Side-chain chemistry of a minibinder against antitoxin VapB

A surface that mixes greasy helices with a stretch of loop poses a double problem. A binder must cover nonpolar side chains with shapes that fit, while leaving nearby polar groups either a partner or access to water. The site considered here, on the antitoxin VapB from Alphaproteobacteria, was of this kind, and a 94-residue minibinder met it with two helices. The structures and outcomes described were all computed, and none was measured in an experiment.

Target sequence, possibly one domain of the protein: MAVTSFEVDQHTAEAISELRGLFGVKTNAAVIRRALALAQVISREAAADHTITVSGRAEPVRIVLNG

Starting binder sequence: SAEAFIRELKEVLILFRYLARDLDRSIAKLEREIAEAAEAGDERRARRLARRLRGIRALKREFERRARGFDPVFRRLARAAGVEHLIEEYDASS

Here is the predicted structure of the unmutated complex.
Amino acid sequence: MAVTSFEVDQHTAEAISELRGLFGVKTNAAVIRRALALAQVISREAAADHTITVSGRAEPVRIVLNG
Amino acid sequence: SAEAFIRELKEVLILFRYLARDLDRSIAKLEREIAEAAEAGDERRARRLARRLRGIRALKREFERRARGFDPVFRRLARAAGVEHLIEEYDASS
Repeated sequence: MAVTSFEVDQHTAEAISELRGLFGVKTNAAVIRRALALAQVISREAAADHTITVSGRAEPVRIVLNG
Repeated sequence: SAEAFIRELKEVLILFRYLARDLDRSIAKLEREIAEAAEAGDERRARRLARRLRGIRALKREFERRARGFDPVFRRLARAAGVEHLIEEYDASS
């Protein structure tokens, strides 16, 4: 993703700060990259087999989607 | 936990919504600057700003596209895990 400069409001700044903590990353760009990657992975996994396995947790969580 | 993970997904969706809104403000600002450059006869600046505007619009569309694909999955996961209050929190944040 090409980084371009734009202003964010207080709500956006707070959302980024919270996700920085949750993701354990140090920069705003890393938050955005991780968020985009997560969104893509989750959408692809749900479409492929109607199940989601949560990665990076101590124990896997499997959620069955029923459309 | 499933709830903690689904809460992370909610926060990502909220972030995408806020980013798209912030980019709307940047778009409006760039549109005004382009009009000013054109009125001043500054064609080089107008073209430079137009290229930037196209980039900002493309970025906004990317966040919107990702949110559209992700939103229904988040809702399904929240229902499946019995944490529908996260759906209510997300809807209330708009």

Each variant carried one binder mutation and was compared with the working design, meaning the best design up to that point.

The first variant changed Arg66 to Met in the binder's second helix. The arginine had rested against target Leu36 and Gln40 and donated a hydrogen bond to the Leu36 backbone. Predicted binding was far weaker. The variant could not be placed reliably on the target, so its contacts were unknown, but methionine's inability to supply that side-chain hydrogen bond was a plausible cause.

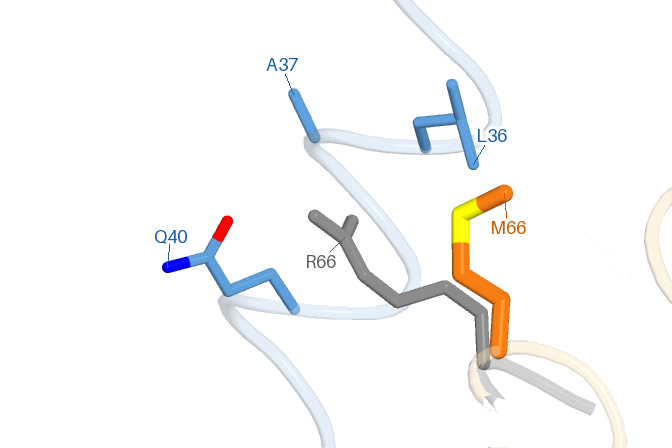
Arg66 to Met near target Leu36 and Gln40, overlaid on the earlier pose, with the old side chain gray, the new one orange and target residues blue. Dashes in these pictures mark polar contacts in a single prediction; a bond that most other predictions lack is treated as absent in the text.

Also in the second helix, Ile56 to Asn replaced a residue that lay against Thr4 in the target's N-terminal loop. Predicted affinity rose, and this variant became the working design. The asparagine formed a hydrogen bond with Thr4, which suggested that this hydroxyl-bearing loop residue was better served by a polar partner than by a purely nonpolar one.

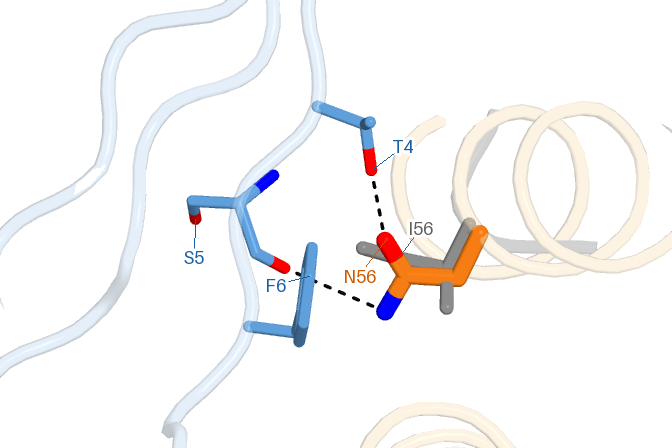
Ile56 to Asn beside target Thr4, Ser5 and Phe6, with the old binder overlaid on the new pose.

In the first helix, Asp22 to Asn removed a negative charge close to target Asp9. The aspartate had touched target Phe6, Val8 and Thr12 and was hydrogen-bonded to Thr12. The variant ranked lower. Asparagine kept that bond and made another to the Asp9 backbone, but no longer fitted closely against Thr12. Any relief of charge repulsion apparently failed to make up for the altered fit.

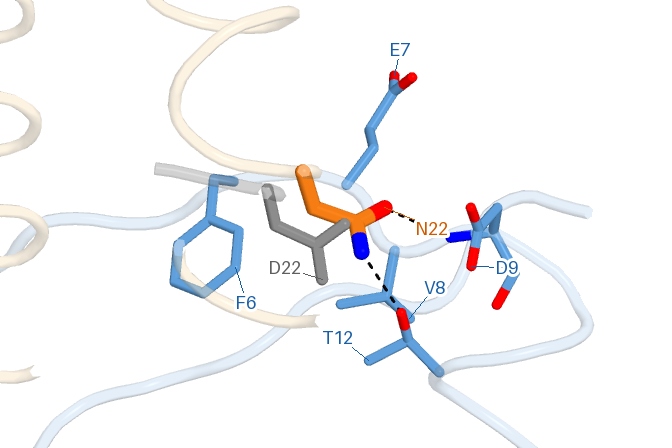
Asp22 to Asn among target Phe6, Val8, Asp9 and Thr12.

Asp22 to Glu kept the charge but lengthened the side chain that sat against target Phe6, Val8 and Thr12. This mutation was predicted to diminish binding severely. No dependable model of the complex emerged. The extra methylene may have pushed the carboxylate out of position where the target's loop turns into a helix, implying that charge alone was not enough.

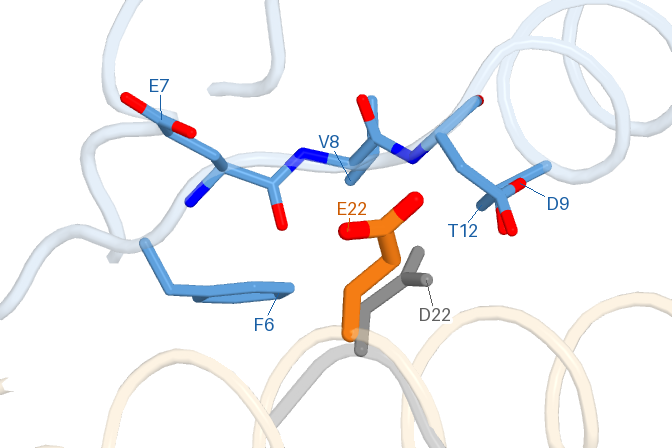
Asp22 to Glu overlaid on the earlier pose, with target Phe6, Val8, Asp9 and Thr12.

Phe16 to Glu altered the middle of the first helix, where the ring had covered target Ala35, Leu36 and Ala39. Predicted affinity fell steeply, and the binder's position became uncertain. Burying a carboxylate means stripping away its water, and these nonpolar target side chains probably offered nothing to repay that cost or the loss of the ring.

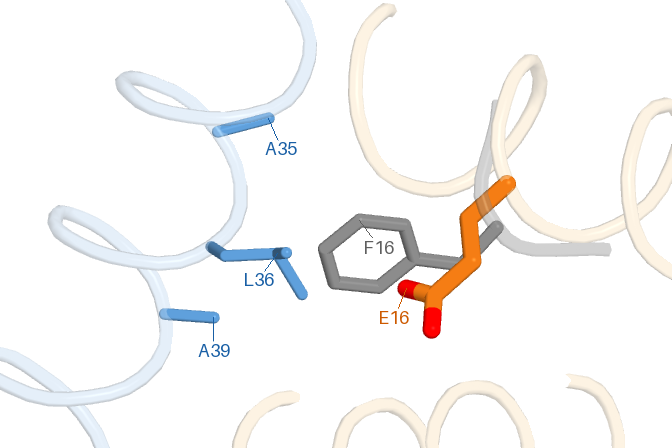
Phe16 to Glu overlaid on the earlier pose, facing target Ala35, Leu36 and Ala39.

Nearer the start of that helix, Glu8 to Leu replaced a residue that only grazed target Leu19, Leu22 and Phe23. The result was a better predicted binder, and the mutation was carried forward. Leucine settled against target Leu22, Phe23 and Leu38. It probably extended the buried surface over a hydrophobic patch that the charged glutamate had been poorly suited to cover.

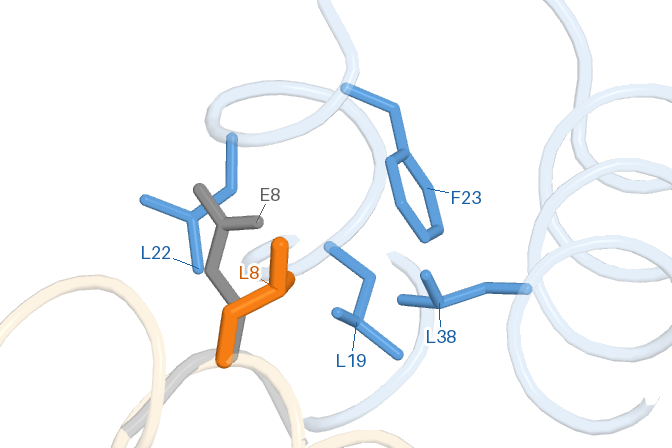
Glu8 to Leu among target Leu19, Leu22, Phe23 and Leu38, with the old binder overlaid on the new pose.

Asp22 to Asn was then tried in the binder containing Leu8. Here the aspartate contacted target Phe6, Val8 and Thr12, with hydrogen bonds to Thr12 and the Asp9 backbone. Predicted binding was much weaker. Asparagine preserved the hydrogen bonds but again lost the close fit against Thr12. The position seemed to need both the length and the charge of aspartate, although the contacts did not explain why the penalty was larger this time.

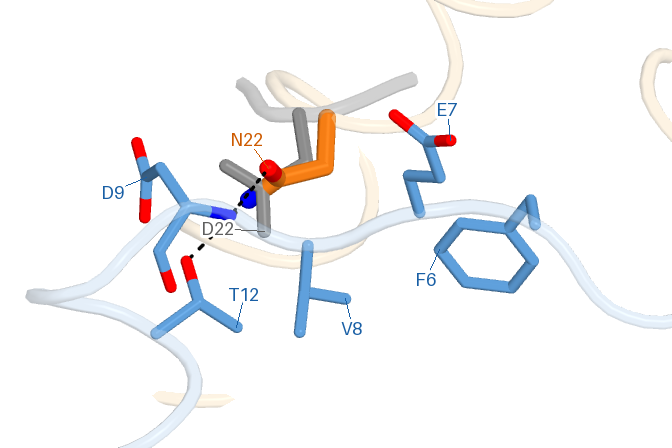
Asp22 to Asn shown with target Phe6, Glu7, Val8, Asp9 and Thr12.

The neighboring mutation, Leu23 to Phe, enlarged a side chain that leaned on target Phe6. Predicted affinity fell. The new ring still reached Phe6, but binder Leu59 lost its own contact with that residue, and binder Asn56 lost its hydrogen bond to target Thr4. Although some contacts appeared elsewhere, the added bulk may have disturbed the way the target's loop lay across the binder.

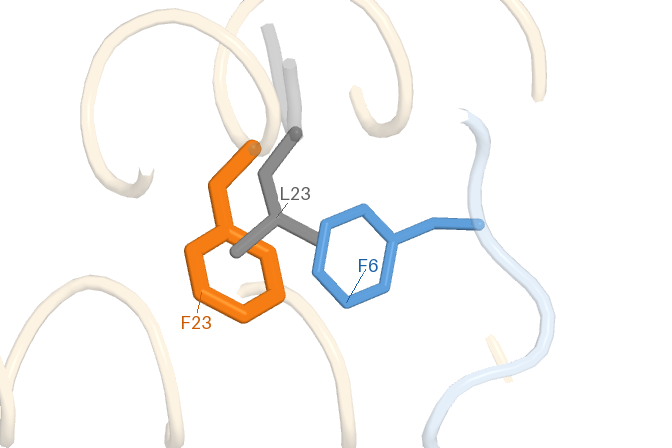
Leu23 to Phe next to target Phe6.

Toward the end of the second helix, Arg76 to His changed a residue with only a glancing contact to target Ala46. Predicted binding was essentially unchanged, and the working design kept its arginine. Histidine found no consistent partner on the target, as might be expected of a position at the margin of the interface.

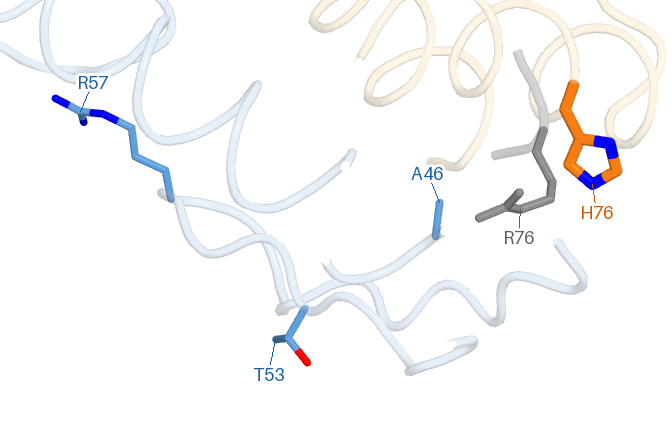
Arg76 to His with target Ala46, Thr53 and Arg57.

Phe70 to Lys put a flexible, charged side chain where a ring had pressed against target Ala39 and Ile42. This variant ranked far lower. Lysine reached the same residues and hydrogen-bonded to target Ser43, while binder Val73 lost contact with Ile42. The new bond was probably too little compensation for bringing a charge onto a largely nonpolar stretch of helix.

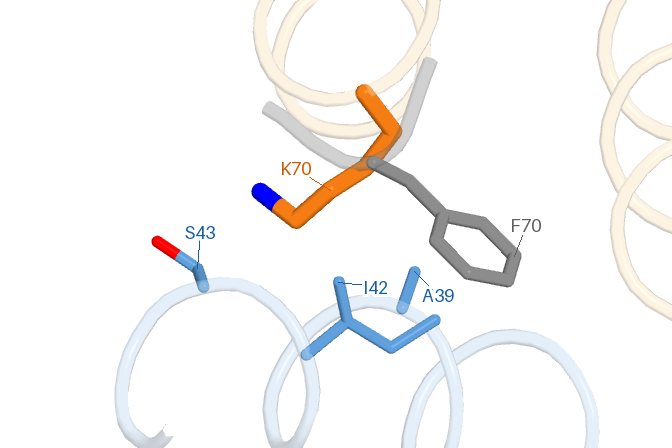
Phe70 to Lys against target Ala39, Ile42 and Ser43.

Back in the first helix, Leu9 to Ile rearranged the atoms of a side chain that met target Leu38 and Ile42. The variant was a poorer predicted binder. Isoleucine made no lasting contact with the target. It is just as large as leucine but branches closer to the backbone, so it likely could not place its bulk in the same space.

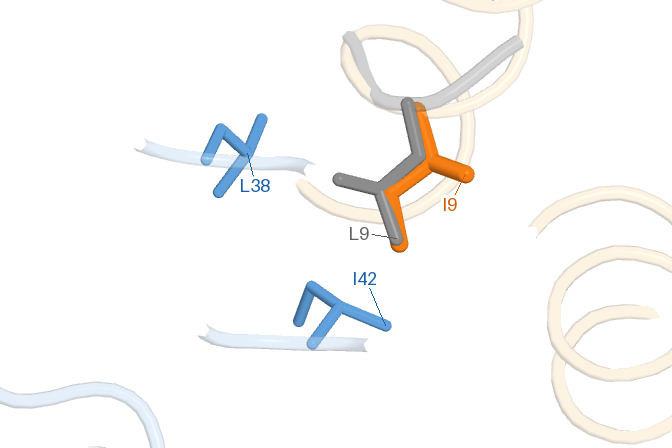
Leu9 to Ile near target Leu38 and Ile42.

Arg76 to Lys retained the positive charge at the position that brushed target Ala46. Predicted affinity stayed about level, and the mutation was not adopted. Lysine lay along target Leu65 and hydrogen-bonded to its backbone, while other contacts came and went. Taken with the histidine variant, this suggested a tolerant position where an added contact was worth little.

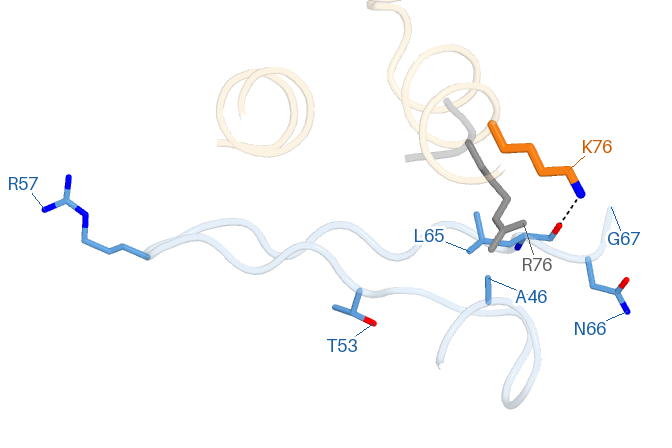
Arg76 to Lys with target Ala46, Leu65, Asn66 and Gly67.

Arg25 to Tyr replaced a first-helix residue that formed a salt bridge with target Asp9. The two designs ranked about equally, so arginine stayed. Tyrosine did not engage the target in any sustained way. The lost salt bridge had presumably contributed little, as is common when water competes for both charged groups.

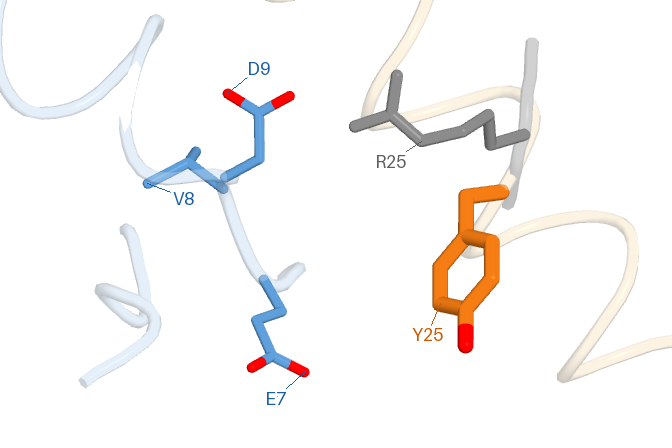
Arg25 to Tyr beside target Glu7, Val8 and Asp9.

In the second helix, Phe63 to Ile shrank a side chain that rested on target Ile32 and Leu36. The mutation was predicted to boost binding and joined the working design. Isoleucine itself only skimmed Leu36, so its own contacts did not explain the gain. Elsewhere, binder Phe5 met target Val54, binder Glu62 met target Leu36, and the backbone of binder Gly69 hydrogen-bonded to target Ser43, though binder Leu9 parted from target Ile42. Removing the ring may have let the helices settle differently.

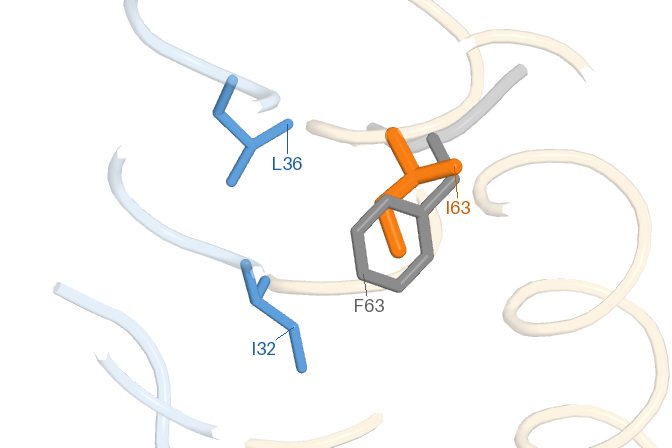
Phe63 to Ile facing target Ile32 and Leu36.

Glu62 to Ala then trimmed the adjacent binder residue, which now lay against target Leu36. There was no appreciable change in predicted binding, and glutamate was retained. Alanine scarcely reached Leu36, which argued that the Glu62 contact had not been the main source of the preceding gain.

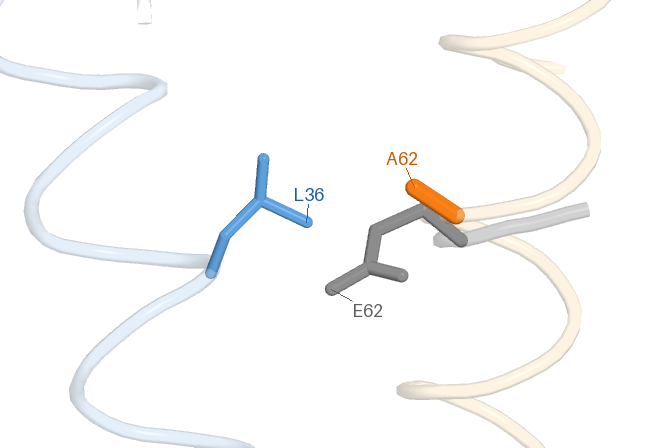
Glu62 to Ala next to target Leu36.

Tyr18 to Arg exchanged a first-helix ring that contacted target His11 and Thr12 for a long, charged side chain. Predicted affinity held roughly steady, leaving the working design as it was. Arginine touched the same residues. This fairly polar part of the target seemed able to accept either side chain, perhaps because both combine a flat surface with polar groups.

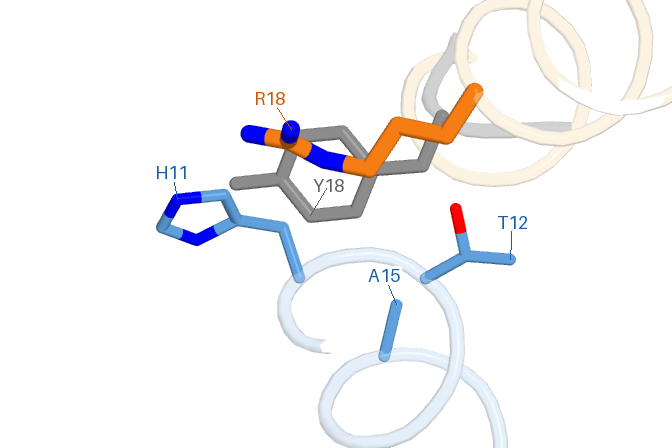
Tyr18 to Arg near target His11, Thr12 and Ala15.

Phe70 to Leu substituted a smaller nonpolar residue for the ring on target Ala39 and Ile42. Predicted binding was stronger, and the variant became the working design. Leucine kept those contacts, its backbone hydrogen-bonded to target Ser43, and binder Leu9 regained target Ile42. Read alongside the lysine variant, this suggested a position that needed hydrophobic character but fitted more comfortably with less bulk.

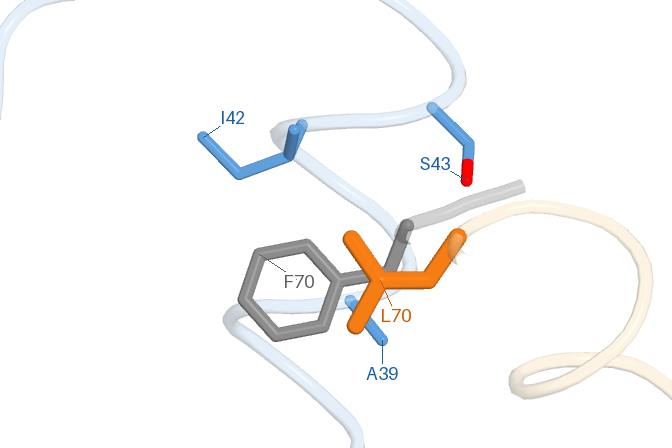
Phe70 to Leu against target Ala39, Ile42 and Ser43.

Leu19 to Phe enlarged a first-helix binder residue nestled among target Phe6, Thr12 and Ile32. The variant ranked lower. The ring kept those neighbors and added target Val8, but binder Asp22 lost its contact with target Phe6. Crowding near that sensitive aspartate may have outweighed the extra surface covered.

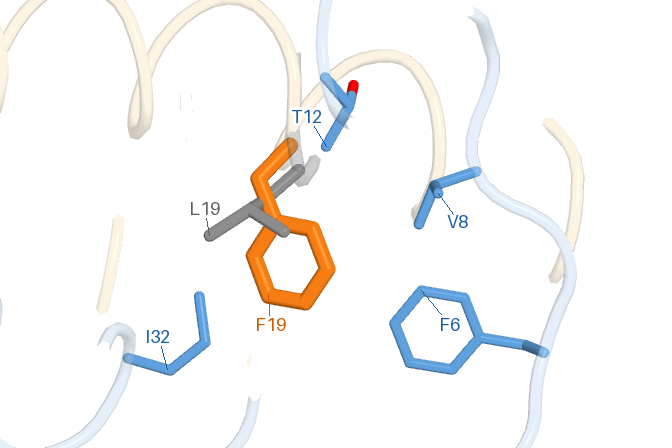
Leu19 to Phe among target Phe6, Val8, Thr12 and Ile32.

The best design overall combined Glu8 to Leu, Ile56 to Asn, Phe63 to Ile and Phe70 to Leu. It ranked far higher than the starting binder, and its interface was modelled with confidence.

Final binder sequence: SAEAFIRLLKEVLILFRYLARDLDRSIAKLEREIAEAAEAGDERRARRLARRLRGNRALKREIERRARGLDPVFRRLARAAGVEHLIEEYDASS

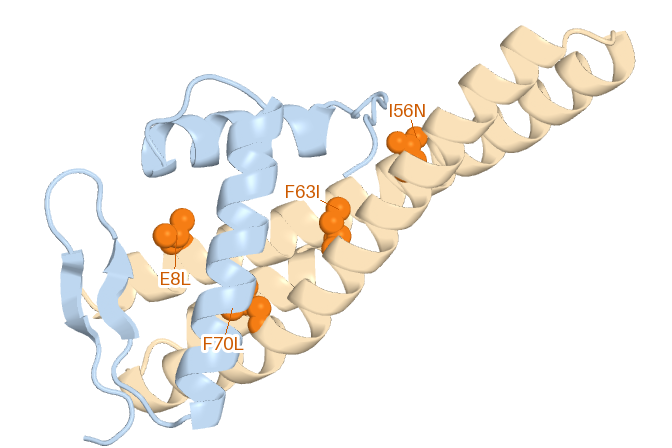
The whole final complex, with the target pale blue, the binder pale orange and the side chains that differ from the start as orange spheres.

Against this target, the predictions favored a continuous, closely fitted nonpolar face. On the binder's first helix, that meant Leu8 against target Leu22, Phe23 and Leu38, Leu9 against target Leu38 and Ile42, and Phe16 over target Ala35, Leu36 and Ala39. On the second helix, Ile63 and Leu70 were preferred to phenylalanine. Binder Phe5, Val12, Leu15, Leu59, Val73 and Leu77 completed the modelled face, but were never varied.

The favored polar residues had specific partners: binder Asp22 at target Thr12 and the Asp9 backbone, binder Asn56 at target Thr4, and binder Arg66 alongside target Leu36 and Gln40, although the arginine's hydrogen bond was absent from the final model. Binder positions 18, 25, 62 and 76 tolerated the substitutions tried. The predictions argued against glutamate at binder position 16 or lysine at 70, both of which brought charge onto the nonpolar face, and against phenylalanine at 19 or 23 and methionine at 66. Even conservative swaps were disfavored at binder Leu9 and Asp22, where the exact side chain appeared to matter.